# Swap by swap through a minibinder for an Rrf2 family regulator

The target was an Rrf2 family transcriptional regulator from Christensenella hongkongensis.

Target sequence: MRFQLKTDYALRILIYMSEKKNGQIREGNHLKITTSELADNLKISQIYMMKILRDLKDAKIVYSIQGSLGGYSLYKDAEDITVYDVVESVEGKIEIFTCRYGERAQRTQLECPYTCAENCRIYTALEKMEQNVINDLKKLTVADLCGANTGRKQELQVR

Starting minibinder: MPLYDPPNSPTNRIILEAMRAVDDYLDRYPPSPEERARGDRIEDALVDLGAAAYDEALARRRRQ

Predicted starting complex, target first:
Amino acid sequence: MRFQLKTDYALRILIYMSEKKNGQIREGNHLKITTSELADNLKISQIYMMKILRDLKDAKIVYSIQGSLGGYSLYKDAEDITVYDVVESVEGKIEIFTCRYGERAQRTQLECPYTCAENCRIYTALEKMEQNVINDLKKLTVADLCGANTGRKQELQVR
Amino acid sequence: MPLYDPPNSPTNRIILEAMRAVDDYLDRYPPSPEERARGDRIEDALVDLGAAAYDEALARRRRQ
């Protein structure tokens, strides 16, 4: 799905920036990463990269640095950025399971083809599953994803 | 999306400049939620245009 792809790239951007920031802090440098550097290292078009970075900037996860060199830096530490925050920033409100009928529908009041009571078991089961997904996303941070991908990728390349 | 576009194609540069102009405008004039949604649609259209331009360029090279 297209919204899942956007999330994947957003996470990769933030992991790259977080790991680069950690290296530069040890050297006393301030982080500034250009869209060209991100695109080349992550194999994402610069145009698509800027769209994702706009979403992350609007959510105050990253900020842009003005000037001819242009670039981005992290607004929050990786430990403070949940995967839920990232998903919400680039996909919007998570609505995995949405009823299209009756009072639960936000846009229409279509008559439900199933004569369910007001306690629809389909809707209740799907809403519970959606909430479980949301809760799991809130338990993961960008920091939890750092190191594992870089270490695994480096290890695989050595093999 | 396997499309890692070659940098610096003339069409890509024009579209990238349009993206930067929209981005700079939104930074200088913070939008309402509805204005942000319109900005998002504009940027999505520019992304789609870039992908289409790349596909067209690739198809032309295969015909040559």
């Amino acid at each position: 799905m297209r919204f899942q792809l956007k999330t994947d790239y957003a996470l990769r951007i933030l992991i790259y920036m977080s790991e680069k920031k950690n290296g530069q802090i040890r050297e006393g440098n301030h982080l500034k990463i250009t869209t060209s550097e991100l695109a080349d290292n992550l194999k994402i078009s610069q145009i698509y990269m800027m769209k994702i970075l706009r979403d992350l900037k609007d959510a105050k996860i990253v900020y842009s640095i003005q000037g001819s060199l242009g670039g981005y830096s992290l607004y929050k530490d990786a430990e403070d950025i949940t995967v839920y925050d990232v998903v919400e920033s680039v996909e919007g409100k998570i609505e995995i399971f949405t009823c299209r009928y009756g009072e639960r529908a936000q846009r229409t009041q279509l008559e439900c083809p199933y004569t369910c009571a007001e306690n629809c078991r389909i809707y209740t089961a799907l809403e519970k599953m959606e909430q479980n997904v949301i809760n799991d996303l809130k338990k993961l941070t960008v920091a939890d994803l750092c190191g594992a991908n870089t270490g695994r990728k480096q290890e695989l390349q050595v093999r | 999306m396997p499309l890692y576009d070659p940098p610096n194609s003339p069409t890509n540069r024009i579209i990238l400049e349009a993206m930067r102009a929209v981005d700079d405008y939104l930074d200088r004039y913070p939008p309402s939620p509805e204005e942000r949604a319109r900005g998002d649609r504009i940027e999505d259209a520019l992304v789609d245009l870039g992908a289409a331009a790349y596909d067209e360029a690739l198809a032309r090279r295969r015909r040559q």

All structures and outcomes here were computed, and none was tested at the bench.

## Round 1: N12M

For N12M, predicted binding was about steady. In the binder's first helix, N12 only grazed target I47, and methionine did the same. Hydrogen bonds appeared elsewhere, from binder D24 to the target's S68 backbone and from binder D27 to target S64, but brought no clear benefit. The starting design remained the current lead.

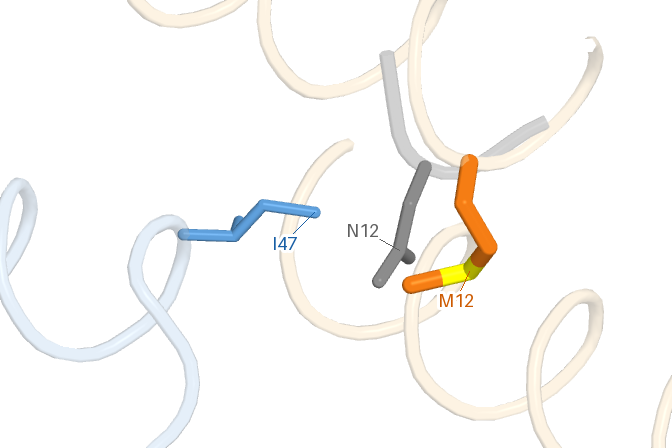
N12M beside target I47, with the old side chain in gray, the new one in orange and target residues in blue. Here and below, any dashes link polar atoms that lie close in one sampled model; some don't hold up in repeat predictions, and the text doesn't count them.

## Round 2: Y4K and N12I

When Y4K and N12I were applied, binding was expected to weaken. Binder Y4, a loop residue, had hydrogen-bonded to target D40 and rested against target D40 and K43. The variant could not be placed reliably. Trading that ring for a positive charge near a target lysine may have hurt, though neither swap was tried alone.

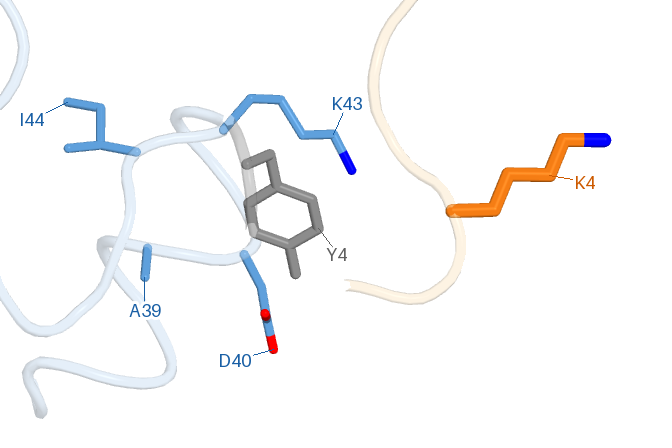
Y4K, overlaid on the earlier pose, near target D40 and K43.

## Round 3: I15N, R20F, V47I and G50A

I15N, R20F, V47I and G50A, placed in the current lead, shifted predicted binding unfavorably. Binder I15 and V47 had both leaned on target I47, with binder G50 at its fringe, while binder R20 lay against target M50. No dependable complex emerged. Putting polar asparagine against a hydrophobic side chain was one plausible cost, and crowding from the larger residues another.

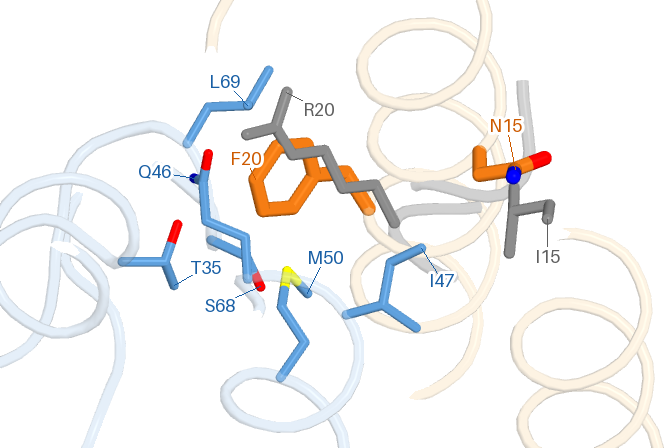
R20F and I15N with target I47, M50, S68 and L69.

## Round 4: L46I

Carrying L46I, the binder was predicted to bind less readily. L46, in its second helix, had made only glancing contact with target I47, and the variant's placement was uncertain, so the contacts did not explain the loss. A beta-branched side chain may have suited the helix less well.

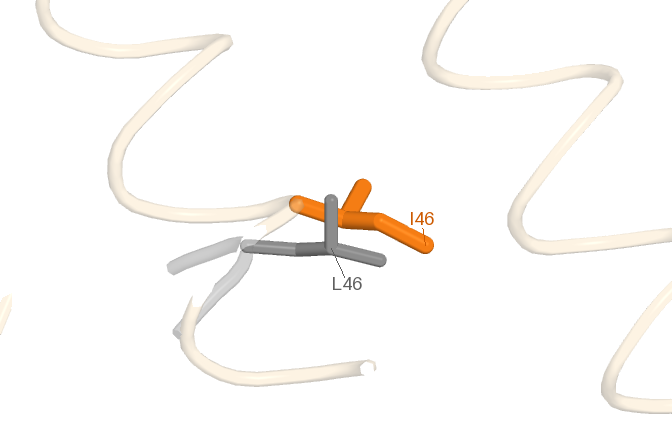
L46I, with no target residue close enough to draw.

## Round 5: M1L, L16S, M19R and L26E

For M1L, L16S, M19R and L26E together, modelled binding was lower. In the binder's first helix, L16 and M19 had covered target I47 and M50, and L26 had lain along target R54; binder M1 hardly reached the target. There was no trustworthy new pose, but making three hydrophobic contact residues polar or charged probably removed useful packing.

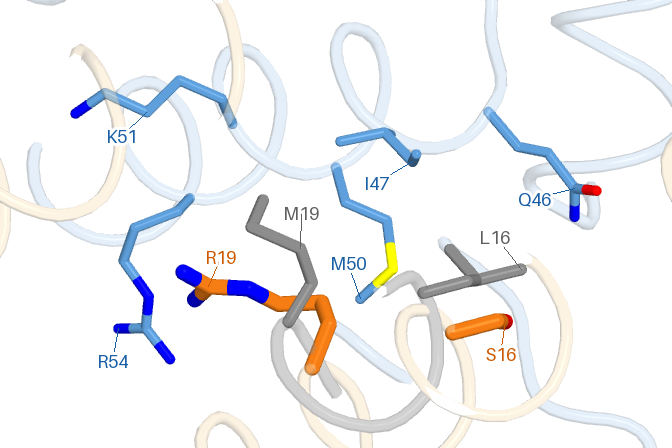
M19R and L16S, overlaid on the earlier pose, with target Q46, I47, M50 and K51.

## Round 6: D40H

With D40H applied, binding was predicted to strengthen. Binder D40, in the second helix, had formed a salt bridge with target K51 but also sat near the negative charge of target D55. Histidine hydrogen-bonded to target K51, D55 and D58 and rested on R54.

The likely gain came from relieving repulsion while keeping a polar group, since histidine can both donate and accept hydrogen bonds on a patch of mixed charge. This variant became the current lead.

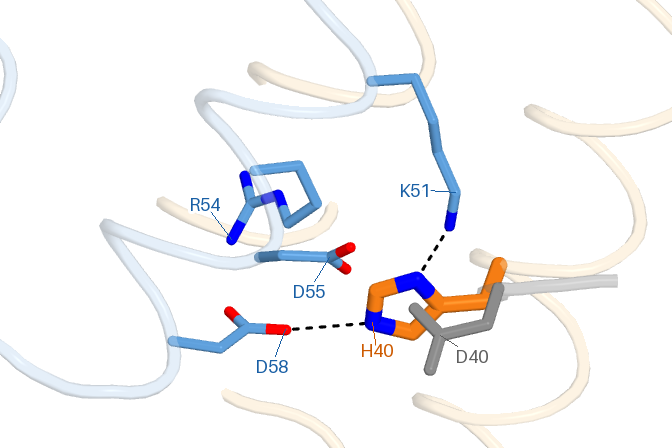
D40H among target K51, R54, D55 and D58.

## Round 7: D23E and R36K

D23E and R36K, introduced into the current lead, shifted computed binding sharply downward. Binder D23 had made salt bridges with target R54 and K57, and binder R36 with target D58. Both swaps preserved charge, yet no convincing pose remained. Side-chain length and geometry therefore seemed to matter at one or both positions.

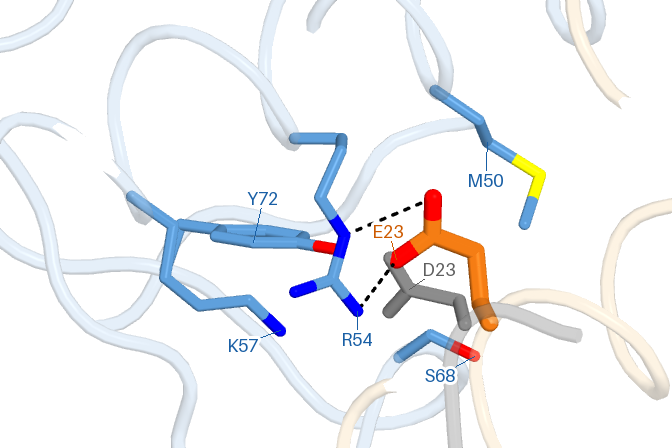
D23E with target M50, R54, K57 and S68.

## Round 8: L3V, N12K, M19L and R20F

With L3V, N12K, M19L and R20F, the binder was expected to bind more readily. In its loop, V3 packed against target S45 and Y48, where L3 had made a backbone hydrogen bond to S45. In its first helix, K12 reached target Q46, and L19 covered target I47 and M50 instead of M50 and K51. Binder F20 kept arginine's contacts with target M50 and L69 and added S68, putting an aromatic ring on a largely nonpolar patch.

Binder D5 also gained hydrogen bonds to target S45 and the backbone of Q46 and I47. Meanwhile, binder Y4 lost its packing against target K43 and I44, and binder H40 lost its bond to target K51. No single swap could take the credit, and all four entered the current lead.

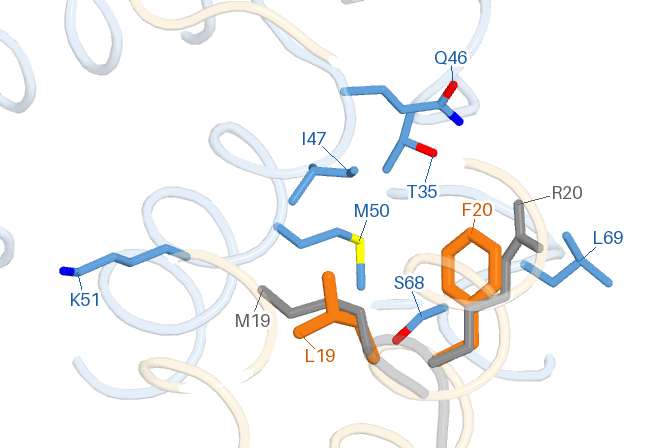
R20F and M19L with target I47, M50, K51, S68 and L69.

## Round 9: V3H and I15W

For V3H plus I15W, predicted binding was far lower. Binder V3 had fitted against target S45 and Y48, and binder I15 against target I47. Both replacements brought bulkier rings, so crowding was a reasonable guess, though there was no reliable structure to confirm it.

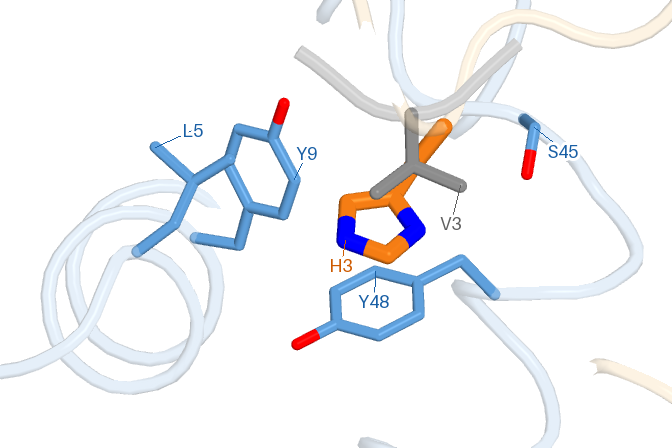
V3H near target L5, Y9, S45 and Y48.

## Round 10: L19N

When L19N went in, modelled binding weakened greatly. Binder L19 had lain across target I47 and M50, and the variant found no well-defined position. Asparagine probably covered less of that greasy surface, which offered its amide little in exchange for lost water.

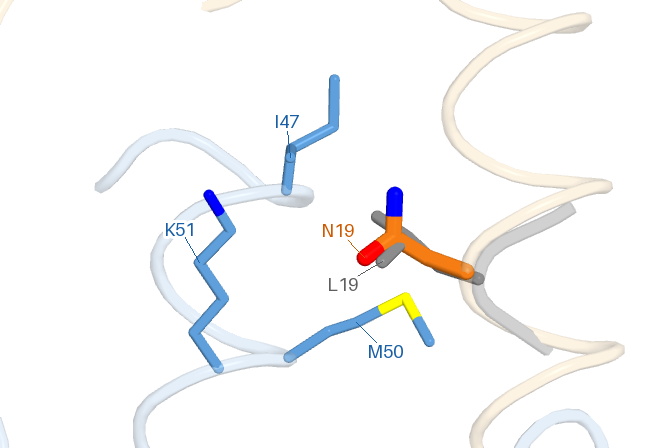
L19N facing target I47, M50 and K51.

## Round 11: M1I and K12V

M1I and K12V, placed in the current lead, moved predicted binding steeply down. Binder M1 had only brushed target L5, whereas binder K12 had rested on target Q46. The new pose was uncertain. Short, beta-branched valine may have lost that reach or weakened the helix, but its effect was not separated from that of M1I.

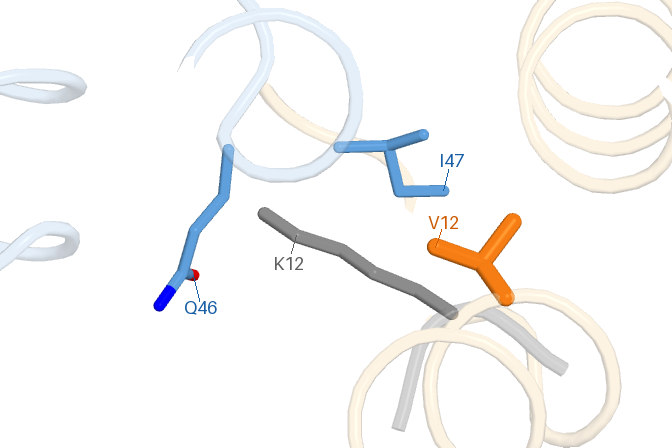
K12V beside target Q46 and I47.

## Round 12: E43W

Bearing E43W, the binder was predicted to bind much less readily. E43, in its second helix, had made a salt bridge with target R54. Tryptophan gave that up and packed against target M50, K51 and R54. Elsewhere, binder V3 lost contact with target S45 and Y48, and binder D5 lost its hydrogen bond to S45. The large ring may have shifted the binder enough to unseat its loop.

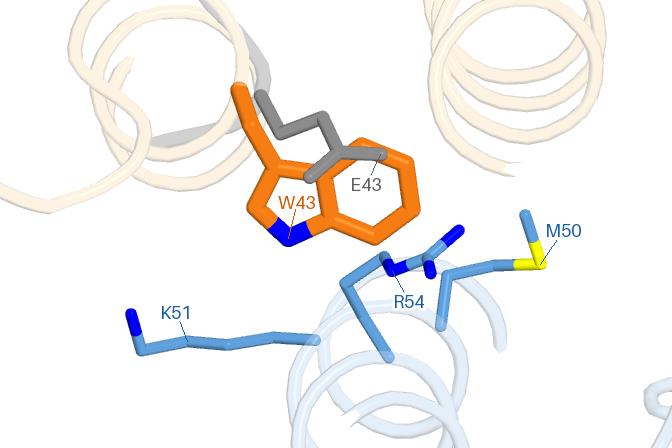
E43W with target M50, K51 and R54.

## Round 13: I15Y and H40K

For I15Y with H40K, computed binding was much lower. Binder I15 had touched target I47, while binder H40 had hydrogen-bonded to target R54 and D58. The variant gave no credible pose. Tyrosine may have been too bulky, or lysine may have been repelled by target R54.

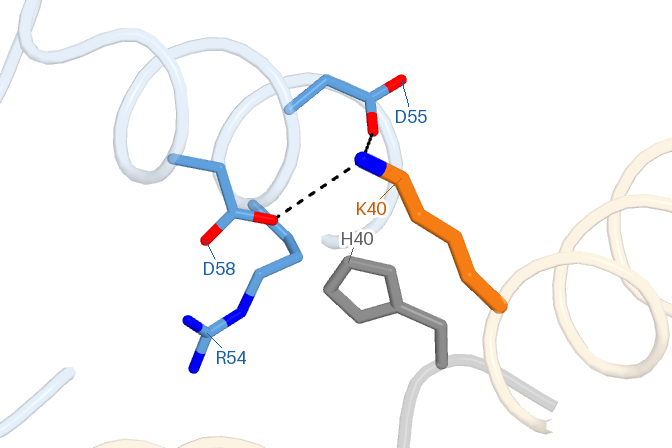
H40K near target R54, D55 and D58.

## Round 14: L46W

Once L46W was applied, binding was expected to weaken severely. Binder L46 had scarcely met target I47, and the variant could not be positioned with confidence, so contacts again offered little explanation. Together with L46I, this suggested that leucine's shape might support the binder's own fold.

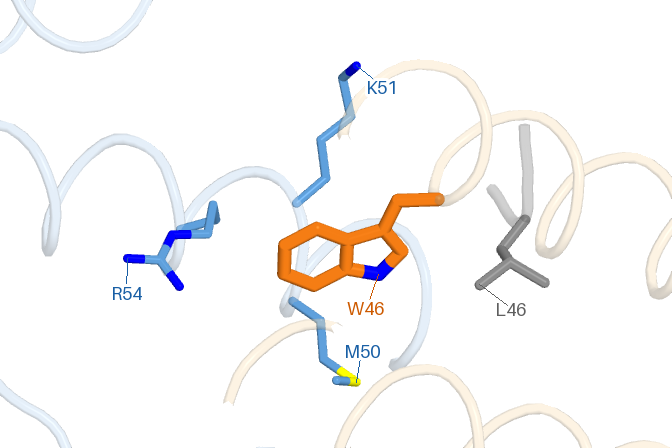
L46W with target M50, K51 and R54.

## Round 15: L19K

L19K, put into the current lead, produced a large unfavorable shift in predicted binding. It placed a charge where leucine had covered target I47 and M50, and left no dependable pose. As with asparagine, the likely problem was burying a polar group against nonpolar side chains.

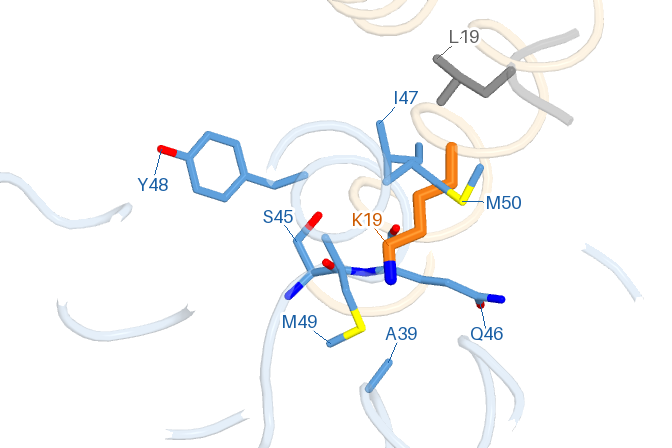
L19K, overlaid on the earlier pose, near target Q46, I47, Y48 and M50.

## Round 16: D5Y and D23I

Given D5Y and D23I, the binder was modelled as binding far less readily. Binder D5 had hydrogen-bonded to target S45 and the Q46 and I47 backbone, at the start of a helix, where exposed amides typically welcome a carboxylate. Binder D23 had paired with target K57 and S68. The new arrangement was unresolved, but neither replacement was likely to reproduce those polar contacts.

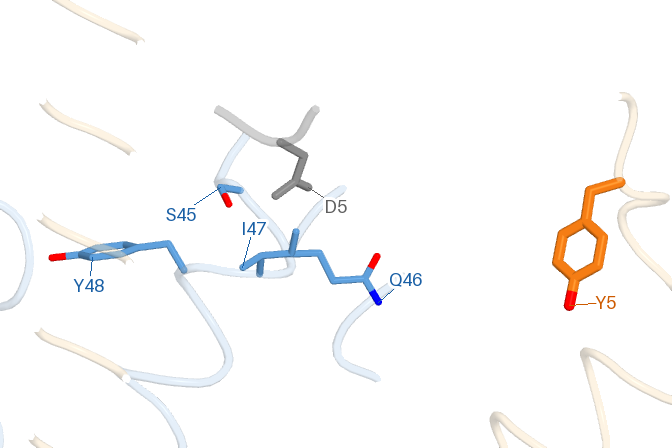
D5Y, overlaid on the earlier pose, with target S45, Q46, I47 and Y48.

## Round 17: P10E and E43M

For P10E and E43M, predicted binding was higher. Binder M43 gave up the salt bridge to target R54 but packed along both K51 and R54, while binder H40 stopped resting on R54. Flexible methionine may have fitted the nonpolar stems of those target residues without the disruption seen with tryptophan.

Binder position 10 had no consistent target contact before or after, although replacing proline could have steadied the first helix. Either swap might have driven the gain, and both joined the current lead.

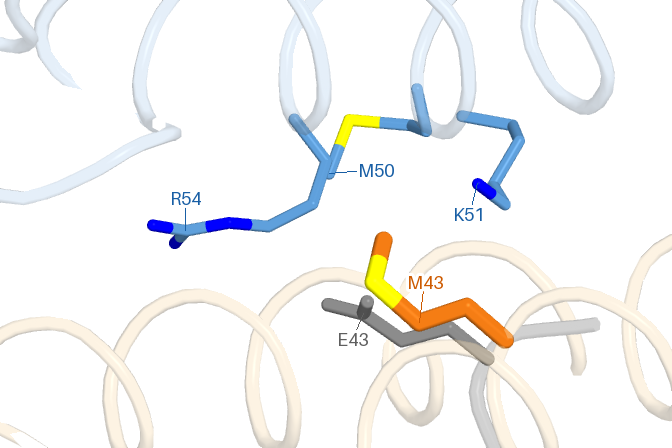
E43M with target M50, K51 and R54.

## Round 18: D5F, F20E, D24E and D27E

When D5F, F20E, D24E and D27E were applied, predicted binding weakened drastically. No reliable complex remained, and there were several possible causes. D5F removed the carboxylate at the start of the target helix, and F20E put a charge where the ring had met target M50 and L69. Lengthening binder D24 and D27 may also have disturbed their bonds, the former to target S68 and the latter to target R54, K57 and S64.

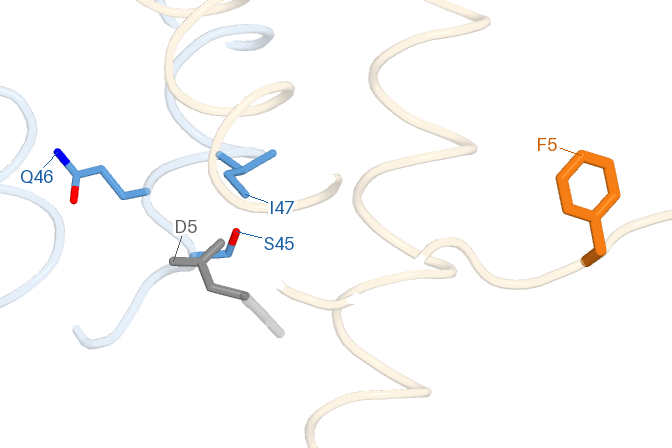
D5F, overlaid on the earlier pose, beside target S45, Q46 and I47.

## The resulting design and what the target wants

The best design came from round 17 and carried L3V, P10E, N12K, M19L, R20F, D40H and E43M. Its predicted binding was far better than that of the starting design, and its interface was modelled with confidence.

Final sequence: MPVYDPPNSETKRIILEALFAVDDYLDRYPPSPEERARGHRIMDALVDLGAAAYDEALARRRRQ

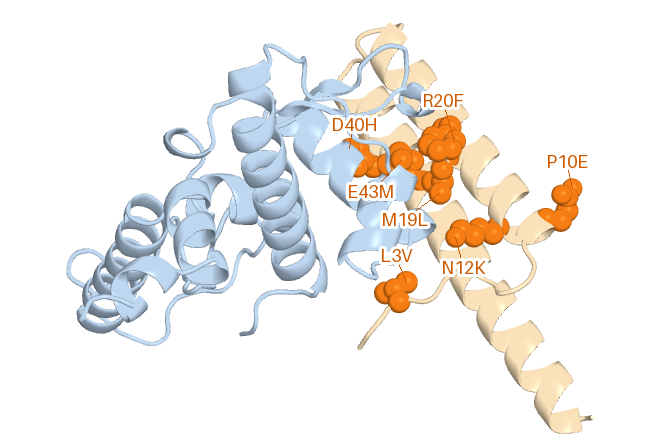
The whole final complex, with the target in pale blue, the binder in pale orange and side chains that differ from the start as orange spheres.

The predictions favored a hydrophobic center over target I47 and M50, supplied by binder I15, L16, L19 and V47, with F20 extending it toward target L69. The evidence was clearest at binder position 19, where asparagine and lysine each did heavy damage alone.

Around that center, they favored well-placed polar groups. Binder D5 met the target helix beginning at Q46, with binder V3 and K12 packing nearby. Binder D23 and D27 paired with target R54 and K57, binder D24 with target S68, and binder R36 with target D58. Histidine beat aspartate at binder position 40, near target D55. Methionine at binder position 43, introduced alongside P10E, lay against target K51 and R54, while binder D44 kept a salt bridge to K51.

The predictions argued against polar residues in the hydrophobic center, tryptophan at binder position 43, and isoleucine or tryptophan in place of binder L46. Rounds with several swaps also cautioned, less conclusively, against aromatic rings at binder positions 5 and 15, and against assuming that a swap preserving charge would preserve a salt bridge.